# Side-chain swaps in a minibinder against a Shewanella AidA/PixA family protein

Target, an AidA/PixA family protein from Shewanella: MSEVIDVLIEMDLESMPELSQDKANPTKGLNNFIFLRVKDANGVTGQGGAELRIKGEVGDNVRWRSTSLSGNFEKSVVLYNFASQSSQGGEISTPALHGGVKNEKTLTTKIMTPEQGGLPLSTELIATPYNYMESNLEAHGTITYQFSFQVNDSGSGELIGYGTWDPFINIED

Starting binder: SREFFKAIMRAILEAFRNGDEEGAEFLLAALQQFLNEDDGDDEEQQQRRQNFQWLIYVFFADDS

Backbone model:
Amino acid sequence: MSEVIDVLIEMDLESMPELSQDKANPTKGLNNFIFLRVKDANGVTGQGGAELRIKGEVGDNVRWRSTSLSGNFEKSVVLYNFASQSSQGGEISTPALHGGVKNEKTLTTKIMTPEQGGLPLSTELIATPYNYMESNLEAHGTITYQFSFQVNDSGSGELIGYGTWDPFINIED
Amino acid sequence: SREFFKAIMRAILEAFRNGDEEGAEFLLAALQQFLNEDDGDDEEQQQRRQNFQWLIYVFFADDS
């Protein structure tokens, strides 16, 4: 049975420097503004950073979803263009966009707090549209991958620019 | 405010980046309280709650 690995990508879009207007030549060097997280079971190194190394097994699916610190309210981000380089044999399928408008995702979660007062985690079912990129882990090995992303002003829709960065995947078994 | 929400989100993400899970959990609690005290239902508030919910899902969702 395959597992699903959800990668959250948070970006501090408002603090980024001026971004390239050339889709073919996105701005690099943005790691200080890009934060990736996965569940601890899938994290190898670099949790919270732009070069997070995740792990999964052959047959697992990875889903990447991106957002800004404001939840795409002020500036928004959409992933495009994917590239990968394998070492020691790793392979993944080309990521495909899923979800277009998808209002059925629900989350129920419980948080432990450090004291008796605790963080009371309340959840509610929220129908929200979102997009993610999905790929299948096809062969054992190590992959460096690169996404590019497009940033727009959320109110006007005006293009702000393009960026890119390169995190990692380890594929086992 | 908007600037407060973004500042706390960044602080949480920096705590994760630095391996400070206790700090991240404390800040998550503070942010949840902030969101629970705001009774707005406009698009910005909905997106803030969605962003927070995704962060909680990744951080706390079923580790078993």

All structures and outcomes here come from computer prediction rather than measurement.

## F16W and N51H

The F16W/N51H mutant is predicted to enhance affinity and becomes the running best. Trp16, in the binder's first helix, keeps phenylalanine's contact with target Arg37. In the third helix, Asn51 hydrogen-bonds to the backbone of target Ser68 and Leu69, whereas His51 bonds to target Glu10 and the Gly71 backbone and also lies against Thr67 and Leu69. The ring may help by bridging strand and loop, though neither swap is tested alone.

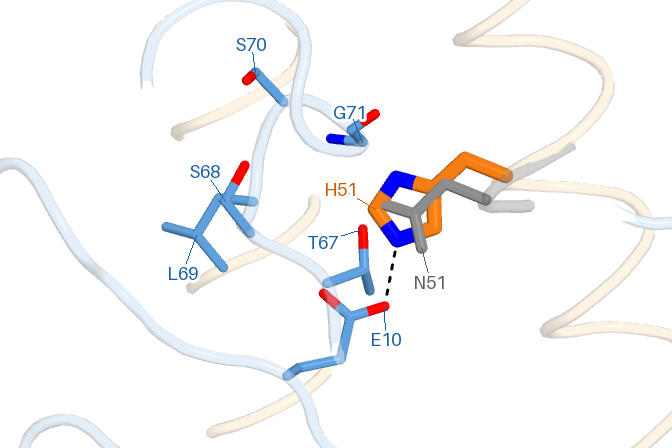
N51H near target Glu10, Thr67 and Gly71, with the old side chain gray, the new one orange and target residues blue. Only one of the repeated predictions is pictured each time, with dashes for its possible hydrogen bonds; the text counts only contacts that most of the models share.

## K6M, L13P and Q53V

With K6M, L13P and Q53V, the binder is expected to bind far less readily, and no reliable complex emerges. Binder Lys6 gives up a salt bridge to target Glu74, while Gln53 only grazes target Ile126. Proline is the likeliest culprit: it disrupts helices, and it replaces a leucine resting on target Glu10 and Phe35.

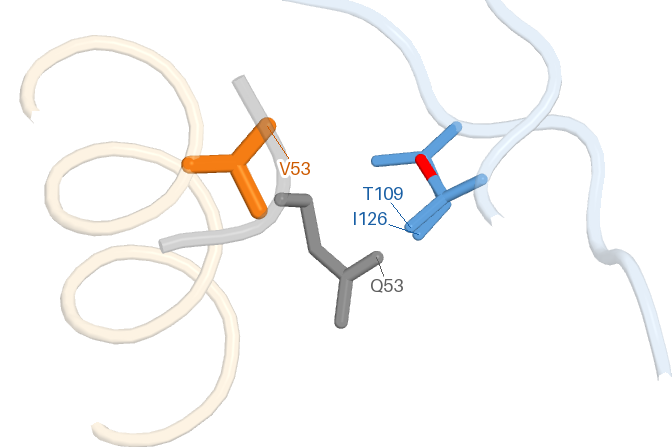
Q53V, overlaid on the earlier pose, near target Thr109 and Ile126.

## K6M, Q47V and W54L

The K6M/Q47V/W54L mutant binds better in the prediction and becomes the running best. Binder Met6 keeps contact with target Leu69 and Ser70, so the lysine's salt bridge is evidently dispensable. Val47 settles against target Gly71 and Phe73, which glutamine only brushes. Leu54 trades tryptophan's contacts with target Asp6 and Arg65 for Leu8 and Tyr130. Closer hydrophobic packing plausibly explains the combined gain.

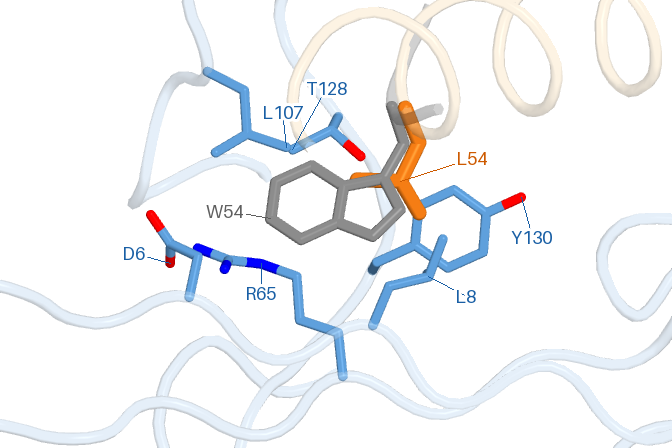
W54L among target Asp6, Leu8, Arg65 and Tyr130.

## E44Y, H51Y and L55Y

Together, E44Y, H51Y and L55Y sharply reduce predicted affinity. Binder Tyr44 stays on target Phe73. Tyr51 still hydrogen-bonds to target Glu10 but loses histidine's backbone bonds to Leu69 and Gly71, and Tyr55 barely reaches the Glu10 that leucine contacts. The larger rings may fit poorly along this face of the third helix.

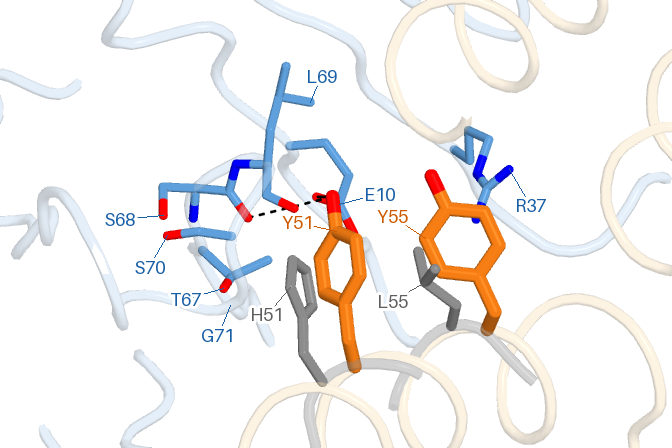
H51Y and L55Y near target Glu10, Arg37, Leu69 and Gly71.

## E14L and L28N

Carrying E14L and L28N, the binder is predicted to bind much less readily and has no dependable placement. Binder Glu14 lies against target Phe35, which should suit leucine, and Leu28 scarcely meets target Met112. The contacts do not explain the loss; asparagine, being polar and a poor helix former, might destabilize the second helix.

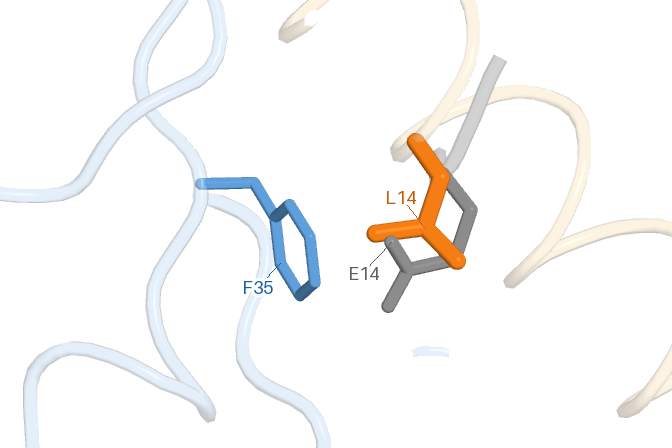
E14L beside target Phe35.

## E43K and L54F

The E43K/L54F mutant is expected to bind worse than the running best. Binder position 43 touches target Phe73 with either charge. Phe54 keeps target Tyr130 but exchanges Leu8 for Arg65, suggesting that leucine may fit better here, although the charge reversal could also contribute.

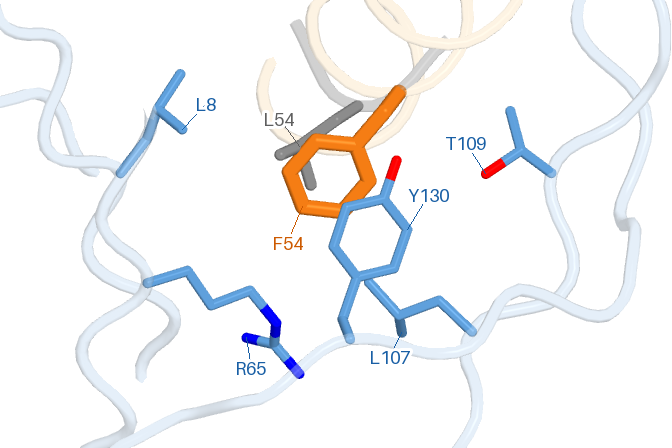
L54F among target Leu8, Arg65 and Tyr130.

## L13V and E14H

L13V with E14H raises predicted affinity, giving a new running best. Binder Val13 retains leucine's partners, target Glu10, Phe35 and Leu69, and His14 stays on Phe35. Nearby, binder Met9 gains contact with target Leu69, and Arg17 bonds to the backbone of target Ile34. The smaller valine may let the first helix seat more closely, while histidine offers Phe35 an aromatic neighbour.

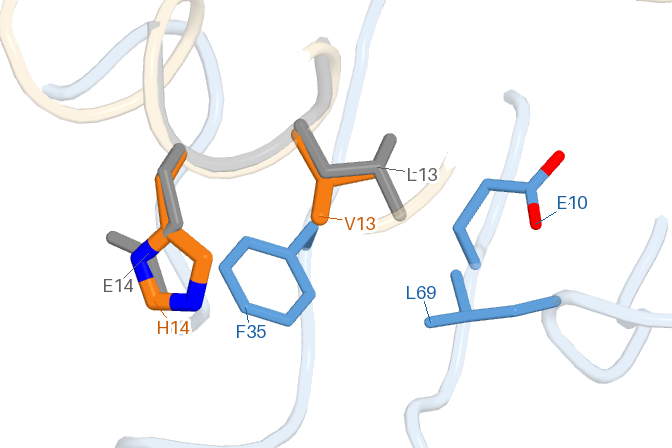
L13V and E14H against target Glu10, Phe35 and Leu69.

## M6A, E25D and V58N

With M6A, E25D and V58N, predicted binding falls steeply and the binder's position becomes uncertain. Alanine removes most of the side chain covering target Leu69 and Ser70, and aspartate shortens the one touching target Leu119. Asn58 brings a polar amide to valine's site on target Leu8 and Arg37. Lost hydrophobic packing is a reasonable explanation.

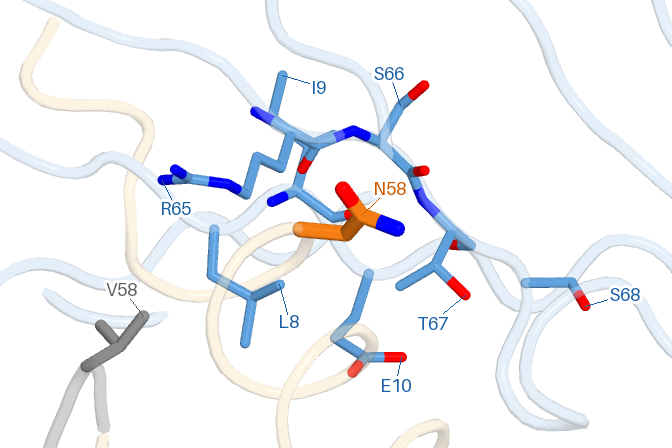
V58N, overlaid on the earlier pose, near target Leu8, Glu10 and Arg65.

## E43L and L55I

The E43L/L55I mutant is predicted to bind about equally, so the running best stays. Binder Leu43 meets target Phe73 as glutamate does, and Ile55, like leucine, only skims target Leu8 and Glu10. Neither finds a new partner, and binder Tyr57 loses its hydrogen bond to target Asp6.

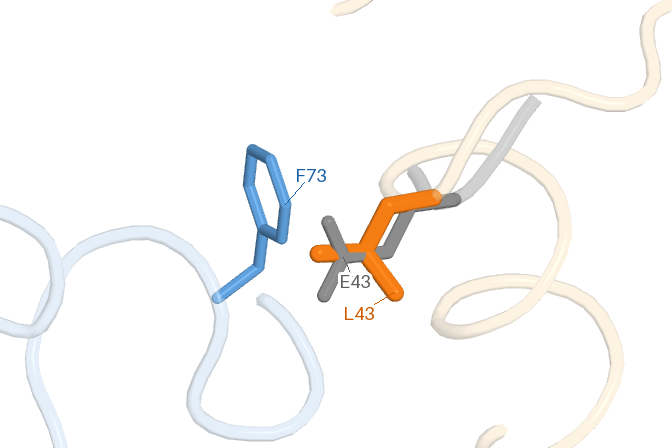
E43L beside target Phe73.

## W16Q, V47F and Y57E

The combination W16Q/V47F/Y57E lowers predicted affinity. Binder Gln16 keeps target Arg37 but loses tryptophan's contact with Leu8. Phe47 stays on target Phe73 while shifting from Gly71 to Asn72. Glu57 forms a salt bridge with target Arg65 in place of tyrosine's hydrogen bond and packing at Asp6. The new charge pair apparently cannot offset the other changes.

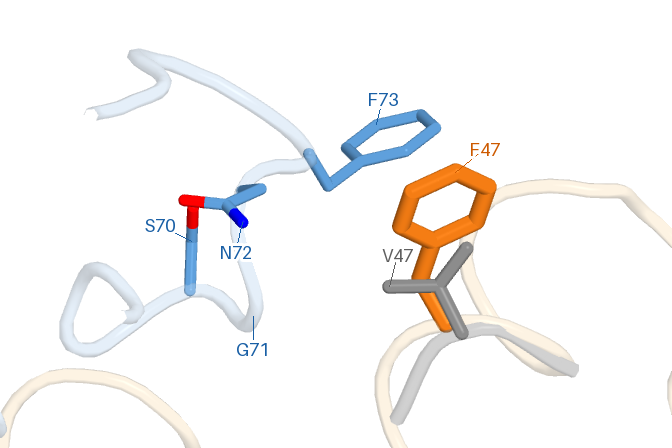
V47F near target Gly71, Asn72 and Phe73.

## R17I, H51N and V58M

Given R17I, H51N and V58M, the binder is expected to bind far less readily, with no convincing docked structure. Isoleucine cannot reproduce the bonds from binder Arg17 to the backbone of target Asn31 and Ile34. Asn51 removes the ring bonded to target Glu10, and Met58 puts a longer chain by target Leu8. Losing polar anchors on both contacting helices may be the cause.

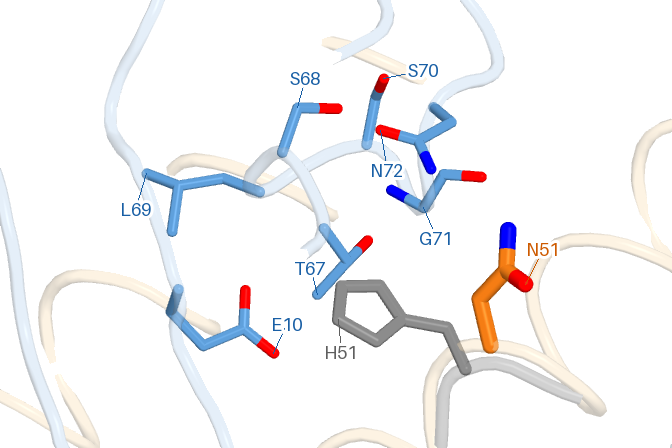
H51N, overlaid on the earlier pose, near target Glu10, Thr67 and Gly71.

## R10F, V13W and A29Q

The R10F/V13W/A29Q mutant binds far worse in the prediction, which yields no trustworthy complex. Binder Phe10 cannot keep arginine's salt bridge to target Asp12, and Trp13 probably crowds valine's site among target Glu10, Phe35 and Leu69. Ala29, barely reaching target Pro114, has little contact to lose.

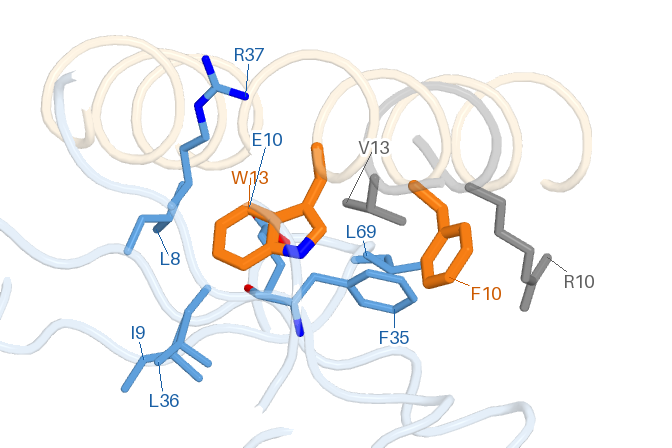
V13W and R10F, overlaid on the earlier pose, near target Glu10, Phe35 and Leu69.

## V13A, E25D, Q32F and E44S

V13A, E25D, Q32F and E44S together greatly reduce predicted affinity and leave the binding mode unresolved. Binder Ala13 may underfill the site beside target Phe35, and Phe32 cannot make glutamine's bond to the target Met112 backbone. Asp25 and Ser44 shorten side chains touching target Leu119 and Phe73, respectively. Any of these could contribute.

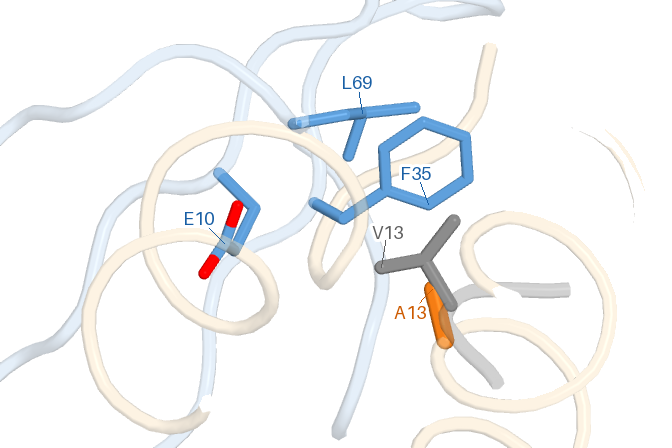
V13A, overlaid on the earlier pose, near target Glu10, Phe35 and Leu69.

## F5Y, E43L, R48L and V58L

With F5Y, E43L, R48L and V58L, the binder is predicted to bind more readily, and this mutant becomes the running best. Binder Tyr5 remains marginal near target Leu69, and Leu43 stays on target Phe73. Leu48 reaches target Ser70, where arginine has no lasting contact. Leu58 keeps target Leu8 and trades Arg37 for Asp6, while neighbouring binder Phe59 also meets Leu8. Broader nonpolar coverage may account for the gain.

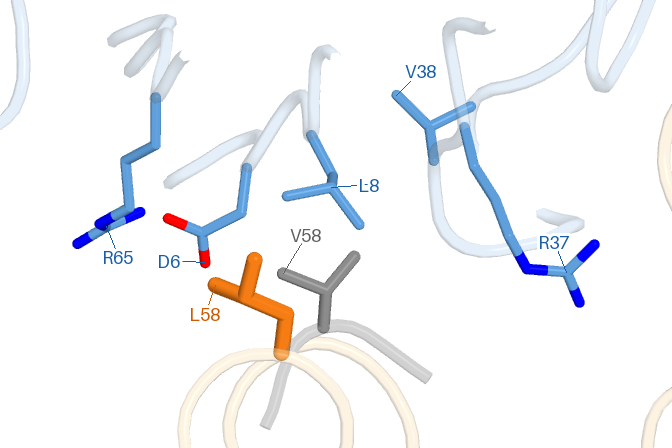
V58L among target Asp6, Leu8 and Arg37.

## R17E, A29R, E44D and I56A

The R17E/A29R/E44D/I56A mutant is expected to bind worse. Binder Glu17 still lies on target Phe35 and Gly48, but its carboxylate cannot donate arginine's hydrogen bonds to the Asn31 and Ile34 backbone, a plausible source of the loss. Arg29 gains target Leu119, Asp44 keeps target Phe73, and Ala56 makes only glancing contacts.

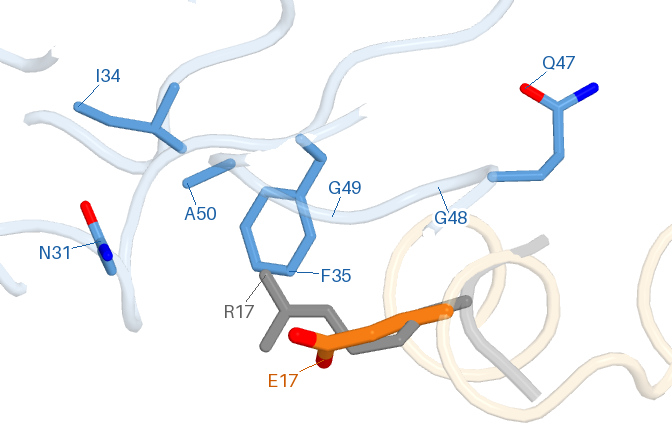
R17E near target Asn31, Ile34, Phe35 and Gly48.

## L55H and A61E

L55H with A61E is predicted to be roughly affinity-neutral and is not kept. Binder His55 preserves contact with target Leu8 and adds a hydrogen bond to Glu10, while Glu61, in the binder's tail, just brushes target Lys39. The new bond may only repay the cost of shielding polar groups from water.

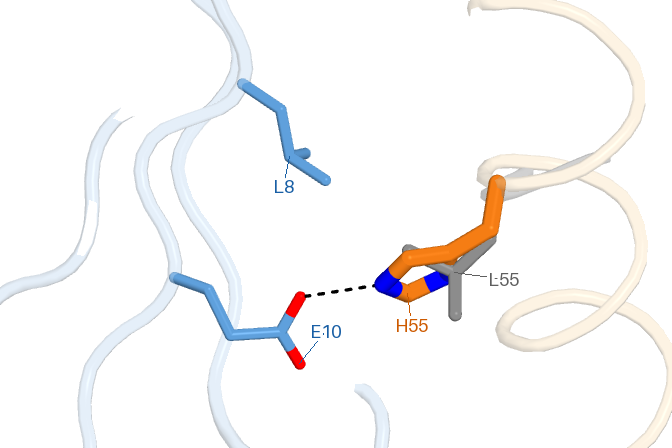
L55H beside target Leu8 and Glu10.

## I56K and D63E

With I56K and D63E, the binder is expected to bind much as before, and the running best is unchanged. Neither binder position, in the third helix or the tail, holds a persistent target contact before or after its swap, which likely explains the tolerance.

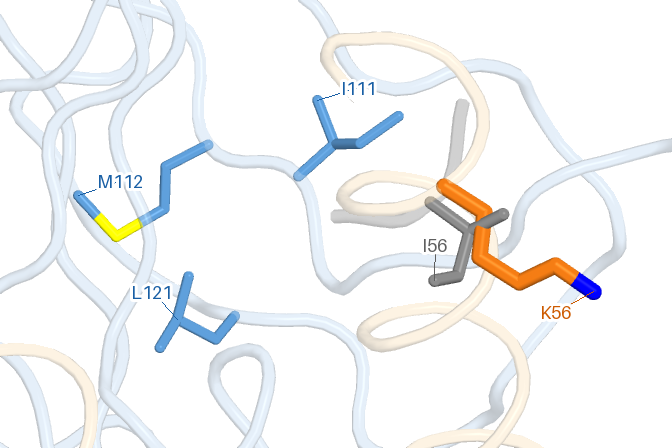
I56K near target Ile111, Met112 and Leu121.

## R2T and L55I

The R2T/L55I mutant is predicted to bind better and becomes the running best. Binder Thr2 keeps contact with target Phe73 and Glu74 without arginine's salt bridge, and Ile55 loosens its hold on target Leu8. The gain may be indirect, since binder Met6 picks up target Leu69 and Glu74, and binder Gln50 reaches target Pro129. L55I appeared earlier in a neutral pair, which hints at R2T without isolating it.

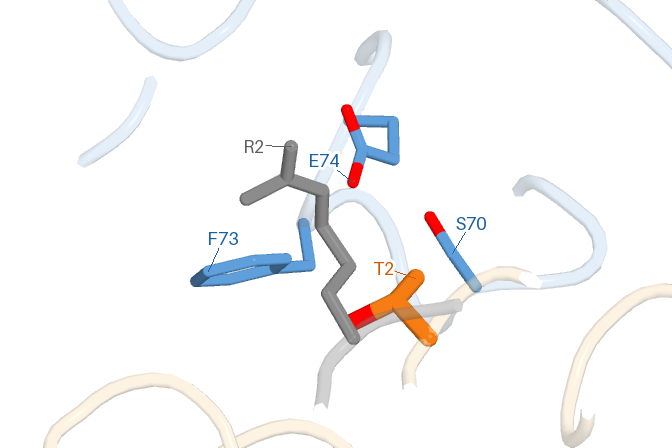
R2T beside target Ser70, Phe73 and Glu74.

## E37A, G40Q and E44M

E37A, G40Q and E44M leave predicted affinity about the same and are not carried forward. Binder positions 37 and 40, in the second helix and the following loop, stay clear of the target. Met44 touches target Phe73 as glutamate does, suggesting that this contact does not depend on charge.

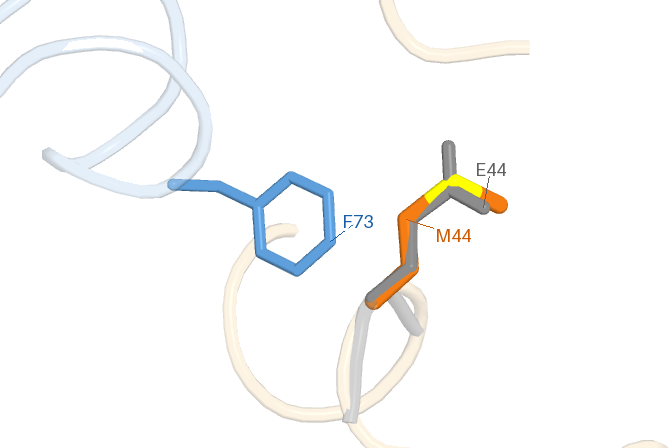
E44M beside target Phe73, with the old binder overlaid on the new pose.

## What the predictions favor

The best design overall is the R2T/L55I mutant, which also inherits F5Y, K6M, L13V, E14H, F16W, E43L, Q47V, R48L, N51H, W54L and V58L. Its modelled interface is confident, and it is predicted to bind far better than the starting binder.

Final binder: STEFYMAIMRAIVHAWRNGDEEGAEFLLAALQQFLNEDDGDDLEQQVLRQHFQLIIYLFFADDS

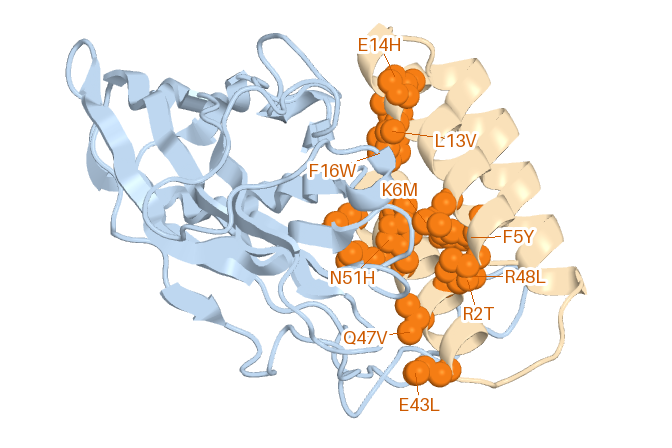
The final complex, with the target pale blue, the binder pale orange and side chains that differ from the start as orange spheres.

Because the swaps come in groups, each preference is an inference. The binder's first and third helices carry the interface. On the first, the predictions favor Met6 over target Leu69 and Ser70, a compact branched residue at 13 and histidine at 14 against target Phe35, and Trp16 on target Arg37. On the third, they favor aliphatic side chains: Val47 by target Phe73, Leu48 by Ser70, Leu54 by Tyr130 and Leu58 on Leu8, with the binder's Phe59 alongside.

The polar groups to preserve are binder Arg10 for target Asp12, Arg17 for the backbone of target Asn31 and Ile34, and His51 for target Glu10. Salt bridges to target Glu74 appear unnecessary, and binder positions 37, 40, 56, 61 and 63 seem tolerant.

The predictions argue against proline, tryptophan or alanine at binder position 13, larger rings at 47, 51 and 54, a polar residue at 58, and replacing the arginines at 10 and 17.